The target was a cysteine peptidase family C39 domain-containing protein from an unclassified Streptomyces; the sequence may represent one domain of it. Its site spanned an exposed strand, neighbouring helices and several loops.

Target sequence: MRGLIDRLRGHRVPVRLQEQTWDCGPACLYMTLRYHGIDASLHRIRDAMDVGGAGVSARVLLETGRKLGLQGRGLRVSAKGLARLPPGSILHWNPDHYVVLEGVRGRKVLIVDPASGRRRLDAETVASAFCGIALEFYPVADG

Starting 66-residue minibinder: MPEIEPIDFSDPEQIREHYRLVAEERPFPNPEAWERFLERLESASDEEIRYYFVNGGGPGAAFFVR

This is the structural model for those sequences.
Amino acid sequence: MRGLIDRLRGHRVPVRLQEQTWDCGPACLYMTLRYHGIDASLHRIRDAMDVGGAGVSARVLLETGRKLGLQGRGLRVSAKGLARLPPGSILHWNPDHYVVLEGVRGRKVLIVDPASGRRRLDAETVASAFCGIALEFYPVADG
Amino acid sequence: MPEIEPIDFSDPEQIREHYRLVAEERPFPNPEAWERFLERLESASDEEIRYYFVNGGGPGAAFFVR
């Protein structure tokens, strides 16, 4: 109950811009963690990822979220299905990018893009950019 | 395509199938980048696909972006 009430009191996905062109994954996970009340720096997040490469795979994002206190799963999602995903879901985008879903309001899809900040997109733009792969994250159950 | 279904990132054929369906369903706003990505994905070995989706490559990795 408490977590739900906190969400209703103006709870939004925070904006975190990536520092390098290949840092979109860590930036997205930072935003998702902060949305769920987990305070981890980008440095801590990259350390937990346990990979040497510049980019970050979908599996590494899921596993790192789990190490840091979330549950998550990989999904194939149609554009219509975006309305069913929770805020903080990470979306594969423009084939070589990640963004964070904030929600669907009316006919617009709201995202936070680590390259440019909050964006409010029409359905045509989403259909062109969204790769149909999403990472759903949710808090560890306490019930 | 169903609105939501699980995907196993460790199964390269599910990955290939997904992107074939996506390419059939809609135009891309940046067709040259998507053509390169799809061509790379179709030519990639199972291990290269696993690297990109499982073992640490992913969006932003030079391996698939080049």
């Amino acid at each position: 109950m408490r977590g739900l009430i906190d969400r209703l009191r103006g709870h939004r996905v925070p904006v975190r811009l990536q520092e390098q062109t290949w840092d979109c994954g860590p930036a997205c996970l930072y935003m998702t963690l902060r949305y769920h009340g987990i305070d981890a720096s980008l440095h801590r997040i990259r350390d937990a990822m346990d990979v040497g490469g510049a980019g970050v795979s979908a599996r590494v994002l899921l596993e790192t979220g789990r190490k840091l206190g979330l549950q998550g799963r990989g999904l194939r999602v149609s554009a219509k299905g975006l309305a069913r995903l929770p805020p903080g879901s990470i979306l594969h985008w423009n084939p070589d990018h990640y963004v964070v879903l904030e929600g669907v309001r009316g006919r617009k899809v709201l995202i936070v893009d680590p390259a440019s900040g909050r964006r409010r997109l029409d359905a045509e733009t989403v259909a062109s950019a969204f790769c149909g792969i999403a990472l759903e994250f949710y808090p560890v159950a306490d019930g | 395509m169903p609105e939501i279904e699980p995907i196993d990132f460790s199964d390269p054929e599910q990955i290939r199938e997904h992107y074939r369906l996506v390419a059939e369903e809609r135009p891309f706003p940046n067709p040259e980048a998507w053509e390169r990505f799809l061509e790379r994905l179709e030519s990639a070995s199972d291990e290269e696909i696993r690297y990109y989706f499982v073992n640490g490559g992913g969006p932003g990795a030079a391996f698939f972006v080049r």

All structures and binding outcomes were computed, and none was measured. Each mutant was built on and compared with the current lead, initially the starting design. Replacements always refer to the binder.

The first mutant was M1W+Y19H+G56P+V65F. M1 had lain against target V77 and S78, helical Y19 had hydrogen-bonded to target H92 and touched C131, G56 had grazed target G55–S57, and V65 had met target D96. Predicted affinity was essentially unchanged, and the lead stayed. In a shifted pose, W1 reached target R76, P56 target D96–Y98 and F65 target P95, perhaps offsetting the contacts lost at position 19.

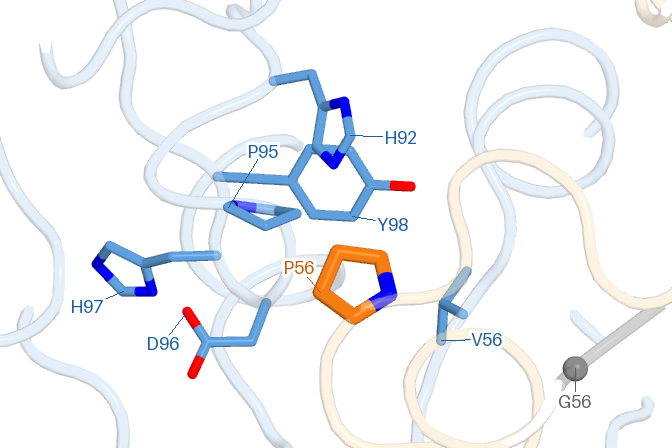
G56P near target H92 and P95–Y98, with the old binder laid onto the new pose; old side chains are gray, new ones orange and target residues blue. Dashes in these pictures mark polar contacts in a single prediction; some don't hold up in repeat predictions, and the text doesn't count them.

In E3Q+P27A+Y52F+P59M, the original E3 had formed a salt bridge with target R84, P27 had brushed target S128, Y52 had hydrogen-bonded to the target P95 backbone, and P59 had rested on target D96–Y98. The mutant scored level with the lead and was not kept. Q3 still hydrogen-bonded to target R84, which may have softened the loss of charge, while the other three positions made little or no contact.

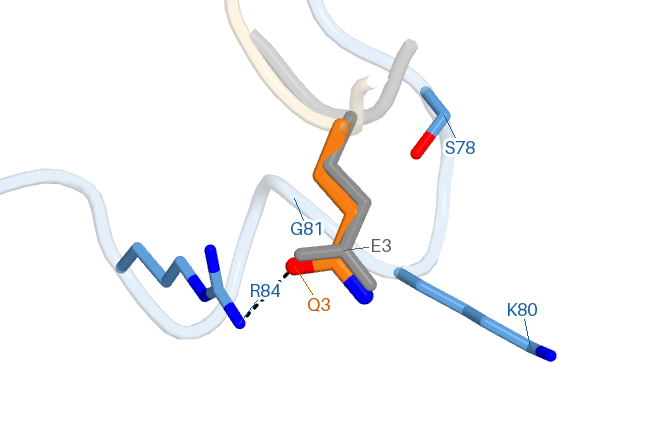
E3Q with target S78, K80, G81 and R84.

H18Y+W34V altered two helices. H18 had hydrogen-bonded to target R76 and the C131 backbone while lying against G132 and I133; W34 had covered target P95 and C131. The mutant came out behind in the prediction, and its placement was uncertain. Tyrosine probably could not reproduce the compact hydrogen-bonding geometry of histidine, though the smaller valine could also have been responsible.

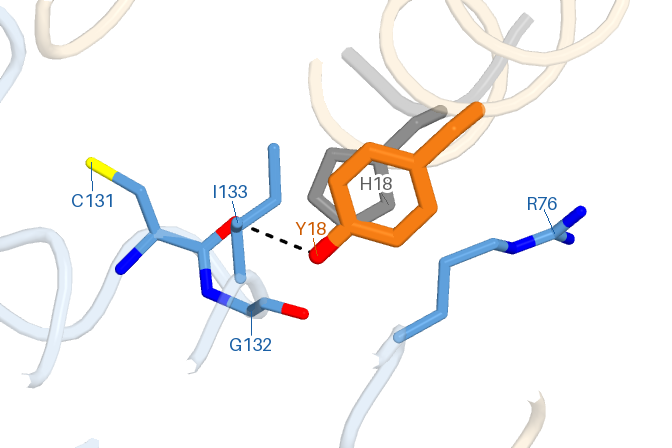
H18Y with target R76 and C131–I133.

I4L+P59K changed a strand residue that had touched target L75, V77 and R84, and the loop proline beside target D96–Y98. The modelled interface improved, making this the current lead. L4 contacted target V77, R84 and L85, whereas K59 found no stable partner. Leucine may have fitted this largely nonpolar patch better, although binder F9 and F37 also gained contacts, with target R59 and H92 respectively.

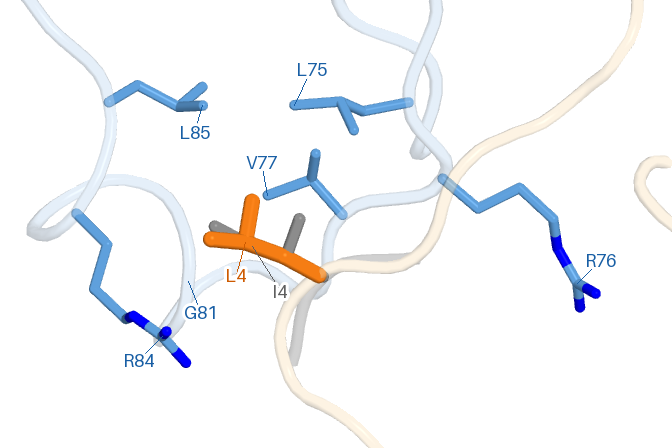
I4L with target L75–V77, G81, R84 and L85.

A33V+A61S+F64Y involved peripheral residues: A33 had skimmed target P95, A61 target G55, and F64 a patch including target V56, H92 and Y98. The prediction hardly moved, and the lead was retained. S61 stayed marginal while V33 and Y64 had no persistent contacts, suggesting that little had been at stake.

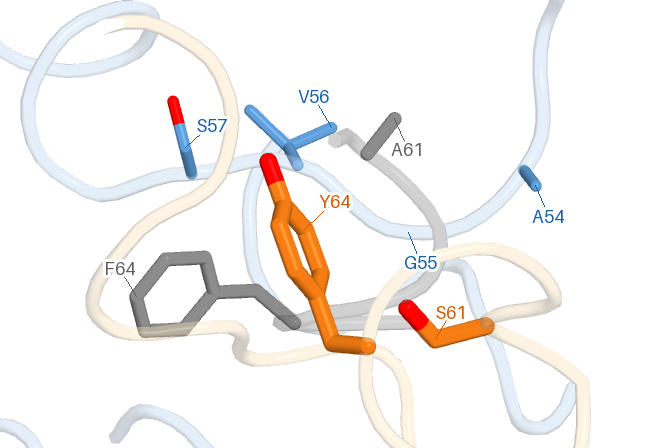
F64Y and A61S near target A54–S57, with the old binder laid onto the new pose.

R26N+N30G+A61S+V65L affected loops. R26 had hydrogen-bonded to the backbone of target A127 and F130, N30 had lacked a partner, and A61 and V65 had only grazed target G55 and D96. The result was a predicted loss. N26 kept only the bond to target A127, and binder P29 left target S128, although L65 reached target A54 and G55. Asparagine's shorter reach or glycine's flexibility may have loosened this loop.

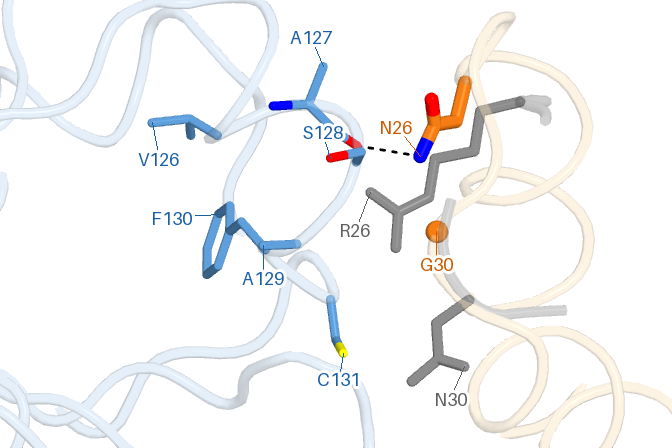
R26N and N30G with target V126–C131.

Next came E3N+N55D+A61Y+V65L. Besides its salt bridge, E3 had touched target K80 and G81 and paired with the S78 backbone; the other three had made only glancing contacts. This mutant scored below the lead. N3 bonded only to target S78, and D55, Y61 and L65 engaged nothing consistently. Unlike glutamine, asparagine was probably too short to reach target R84.

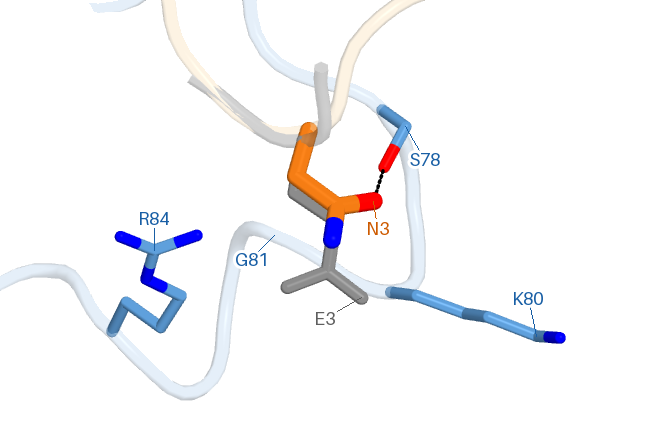
E3N with target S78, K80, G81 and R84.

E5Y+H18M+R66K replaced two partners of target R76: E5, with its backbone pairing and salt bridge, and the hydrogen-bonding H18. Terminal R66 had brushed target T21 and D96. Predicted affinity was far lower, and no reliable binding arrangement emerged. Removing two polar side chains from the same arginine was a plausible cause.

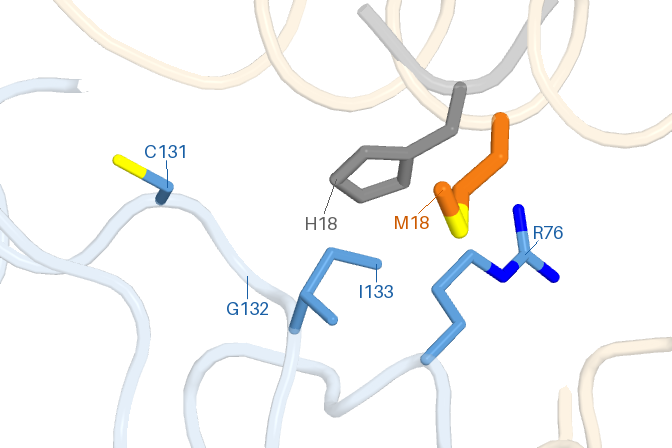
H18M with target R76 and C131–I133.

In L21E+W34F+K59P, helical L21 had only skirted target R76, W34 had lain over target P95 and C131, and K59 had been unengaged. A large predicted gain made this the current lead. The pose shifted, E21 formed a salt bridge with target R76, F34 kept the C131 contact, and the restored P59 again met target D96–Y98. Binder P2 also paired with the target S78 backbone. A second carboxylate beside the arginine probably helped, but no replacement was tested alone.

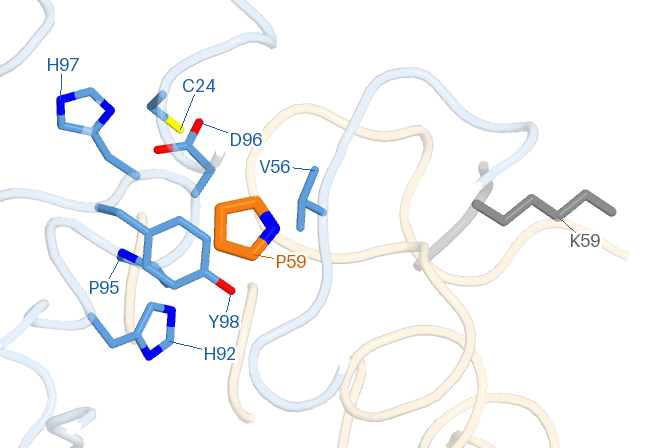
K59P with target C24, V56, H92 and P95–Y98, with the old binder laid onto the new pose.

E3P+V54F removed the glutamate that now bridged target K80 and R84, and a helical valine that touched target R59 and bonded through its backbone to S57. The modelled interface deteriorated sharply. In an altered pose, P3 lost both salt bridges and its bond to target S78, while F54 moved to target H92 and Y98. Proline lacks an amide hydrogen and likely disrupted the backbone pairing; the bulky ring may have added to the displacement.

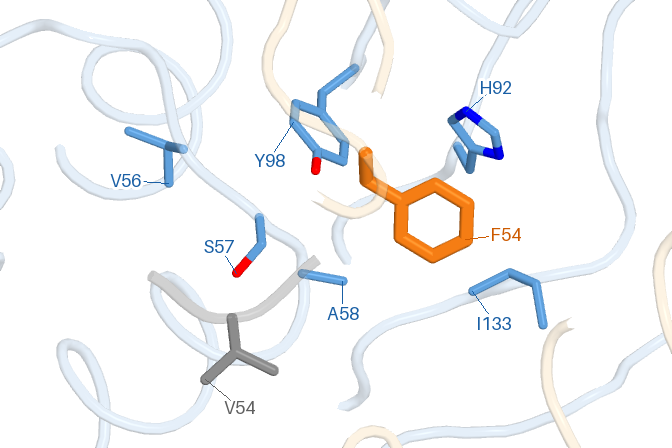
V54F with target V56–A58, H92, Y98 and I133, with the old binder laid onto the new pose.

E5Q+R26Y targeted the E5 salt bridge to target R76 and the R26 hydrogen bond to the target A127 backbone. It came out far behind in the prediction. Q5 preserved the backbone pairing but offered the arginine only a neutral hydrogen bond, and Y26 merely leaned on target A127. Charge at position 5 may therefore have mattered, though the lost bond at position 26 could have shared the blame.

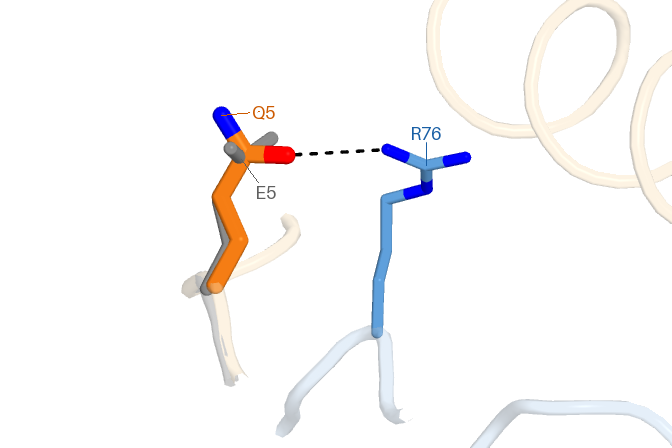
E5Q with target R76.

E3A+E5V+E21K+F37W replaced the three glutamates paired with target K80, R84 and R76, plus helical F37, which had touched target H92 and P95. The predicted loss was large. A3 and V5 retained their backbone bonds, but the salt bridges vanished, K21 scarcely reached target R76, and W37 kept only target P95 as the pose moved. Backbone pairing apparently could not compensate for poor charge matching on this basic surface.

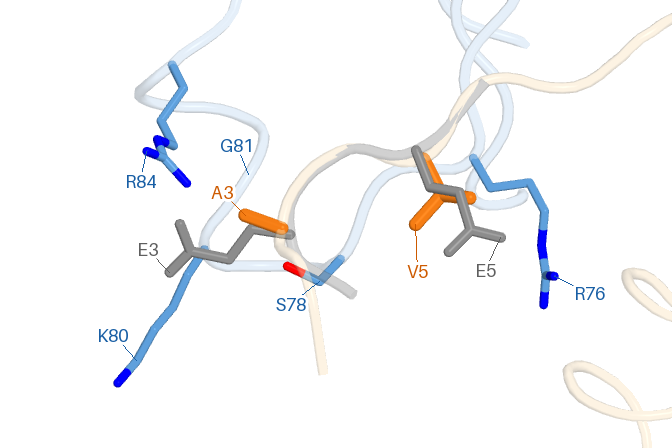
E3A and E5V with target R76, S78, K80, G81 and R84.

Before F34M+G56A, F34 had contacted target C131 and the G56 backbone had bonded to target S57. Predicted affinity was lower for this mutant. M34 turned to target P95 and A56 to target H97 and Y98, while both G56's bond and that of binder V54 to target S57 disappeared. The added methyl may have redirected the loop, although proline had been tolerated there in an earlier background.

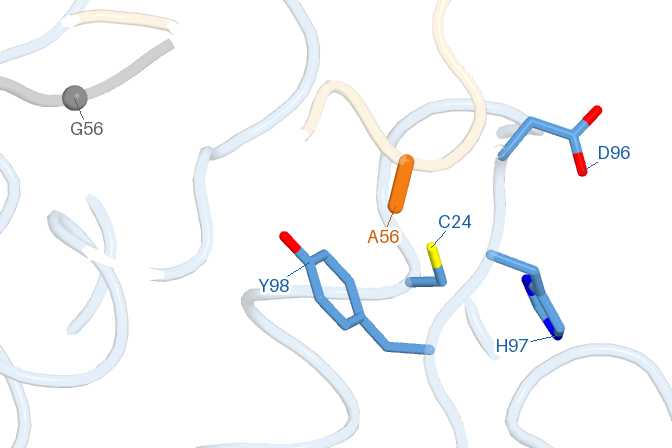
G56A with target C24 and D96–Y98, with the old binder laid onto the new pose.

P29M+A61S+A62G+V65L changed loop residues that had no lasting contacts, apart from A61 grazing target G55. It scored far above the current lead and succeeded it. M29 lay along target T125, S128 and A129 and formed a backbone bond with S128, which proline could not have donated. The S61 and G62 backbones bonded to target D96, and L65 settled against it. Since A61S and V65L had appeared together without benefit, methionine's reach and glycine's flexibility were the likelier contributors.

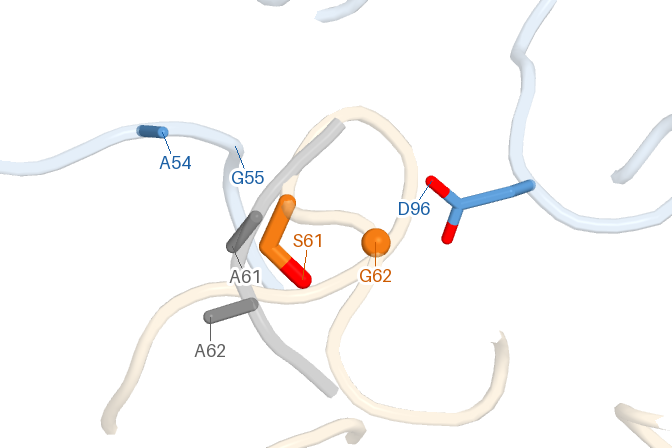
A61S and A62G with target A54, G55 and D96.

In Y19L+P59Y, the former Y19 had hydrogen-bonded to target H92 and touched I133, while P59 had nestled against target H92 and D96–Y98 and bonded to the V56 backbone. The modelled interface deteriorated greatly. Neither new residue held a contact, so target H92 lost both partners. Each position had tolerated replacement earlier, suggesting that their joint loss, or the now more engaged loop, made the difference.

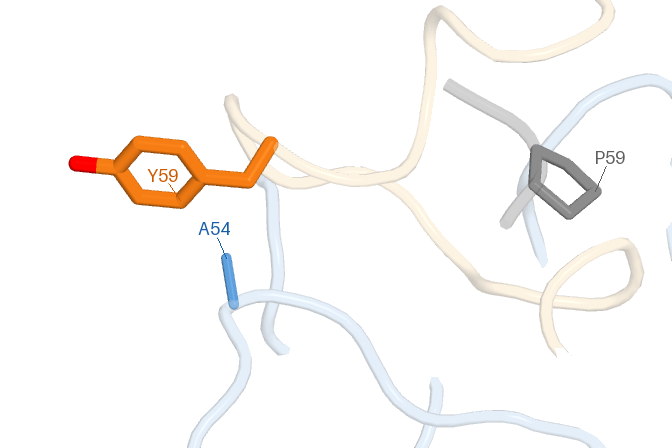
P59Y near target A54, with the old binder laid onto the new pose.

P2E+Y51L replaced a proline that had touched target R76 and paired with the S78 backbone, and a helical tyrosine that had skimmed target S57. The mutant scored far below the lead. E2 made no stable contact despite the nearby arginine, and L51 remained peripheral. Proline may have held the terminus in position, though the contacts could not exclude an effect of Y51L on the binder's fold.

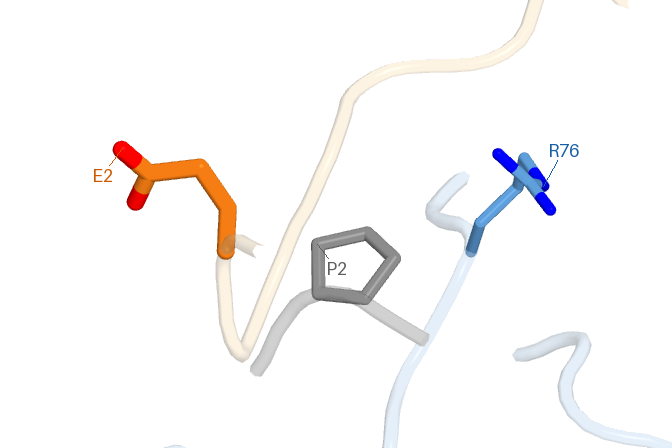
P2E with target R76.

The best design overall, far ahead of the start in the prediction and with a confidently modelled interface, carried I4L+L21E+P29M+W34F+A61S+A62G+V65L.

Final sequence: MPELEPIDFSDPEQIREHYREVAEERPFMNPEAFERFLERLESASDEEIRYYFVNGGGPGSGFFLR

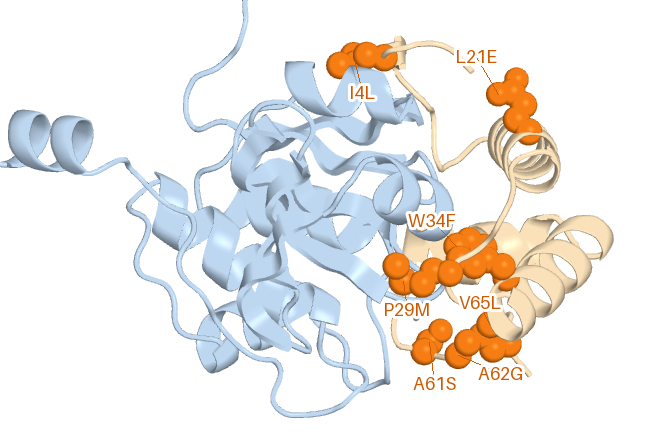
The final complex, with the target pale blue, the binder pale orange and side chains differing from the start as orange spheres.

Although replacements were always tested in groups, the predictions favored a binder that paired its backbone with target G74–S78 and answered the basic residues there: E5, E21 and H18 around target R76, and E3 reaching target R84. Nonpolar L4 covered target L75, while I7 and F9, never varied, lay against target I133. Elsewhere the models favored methionine at 29 along target T125–A129, phenylalanines at 34 and 37 near target P95, Y19 and P59 beside target H92, and small residues at 60–62 offering backbone bonds to target D96. They disfavored combinations that removed the acidic partners of target R76, replaced H18, R26 or P2, put proline at 3, or stripped Y19 and P59 together.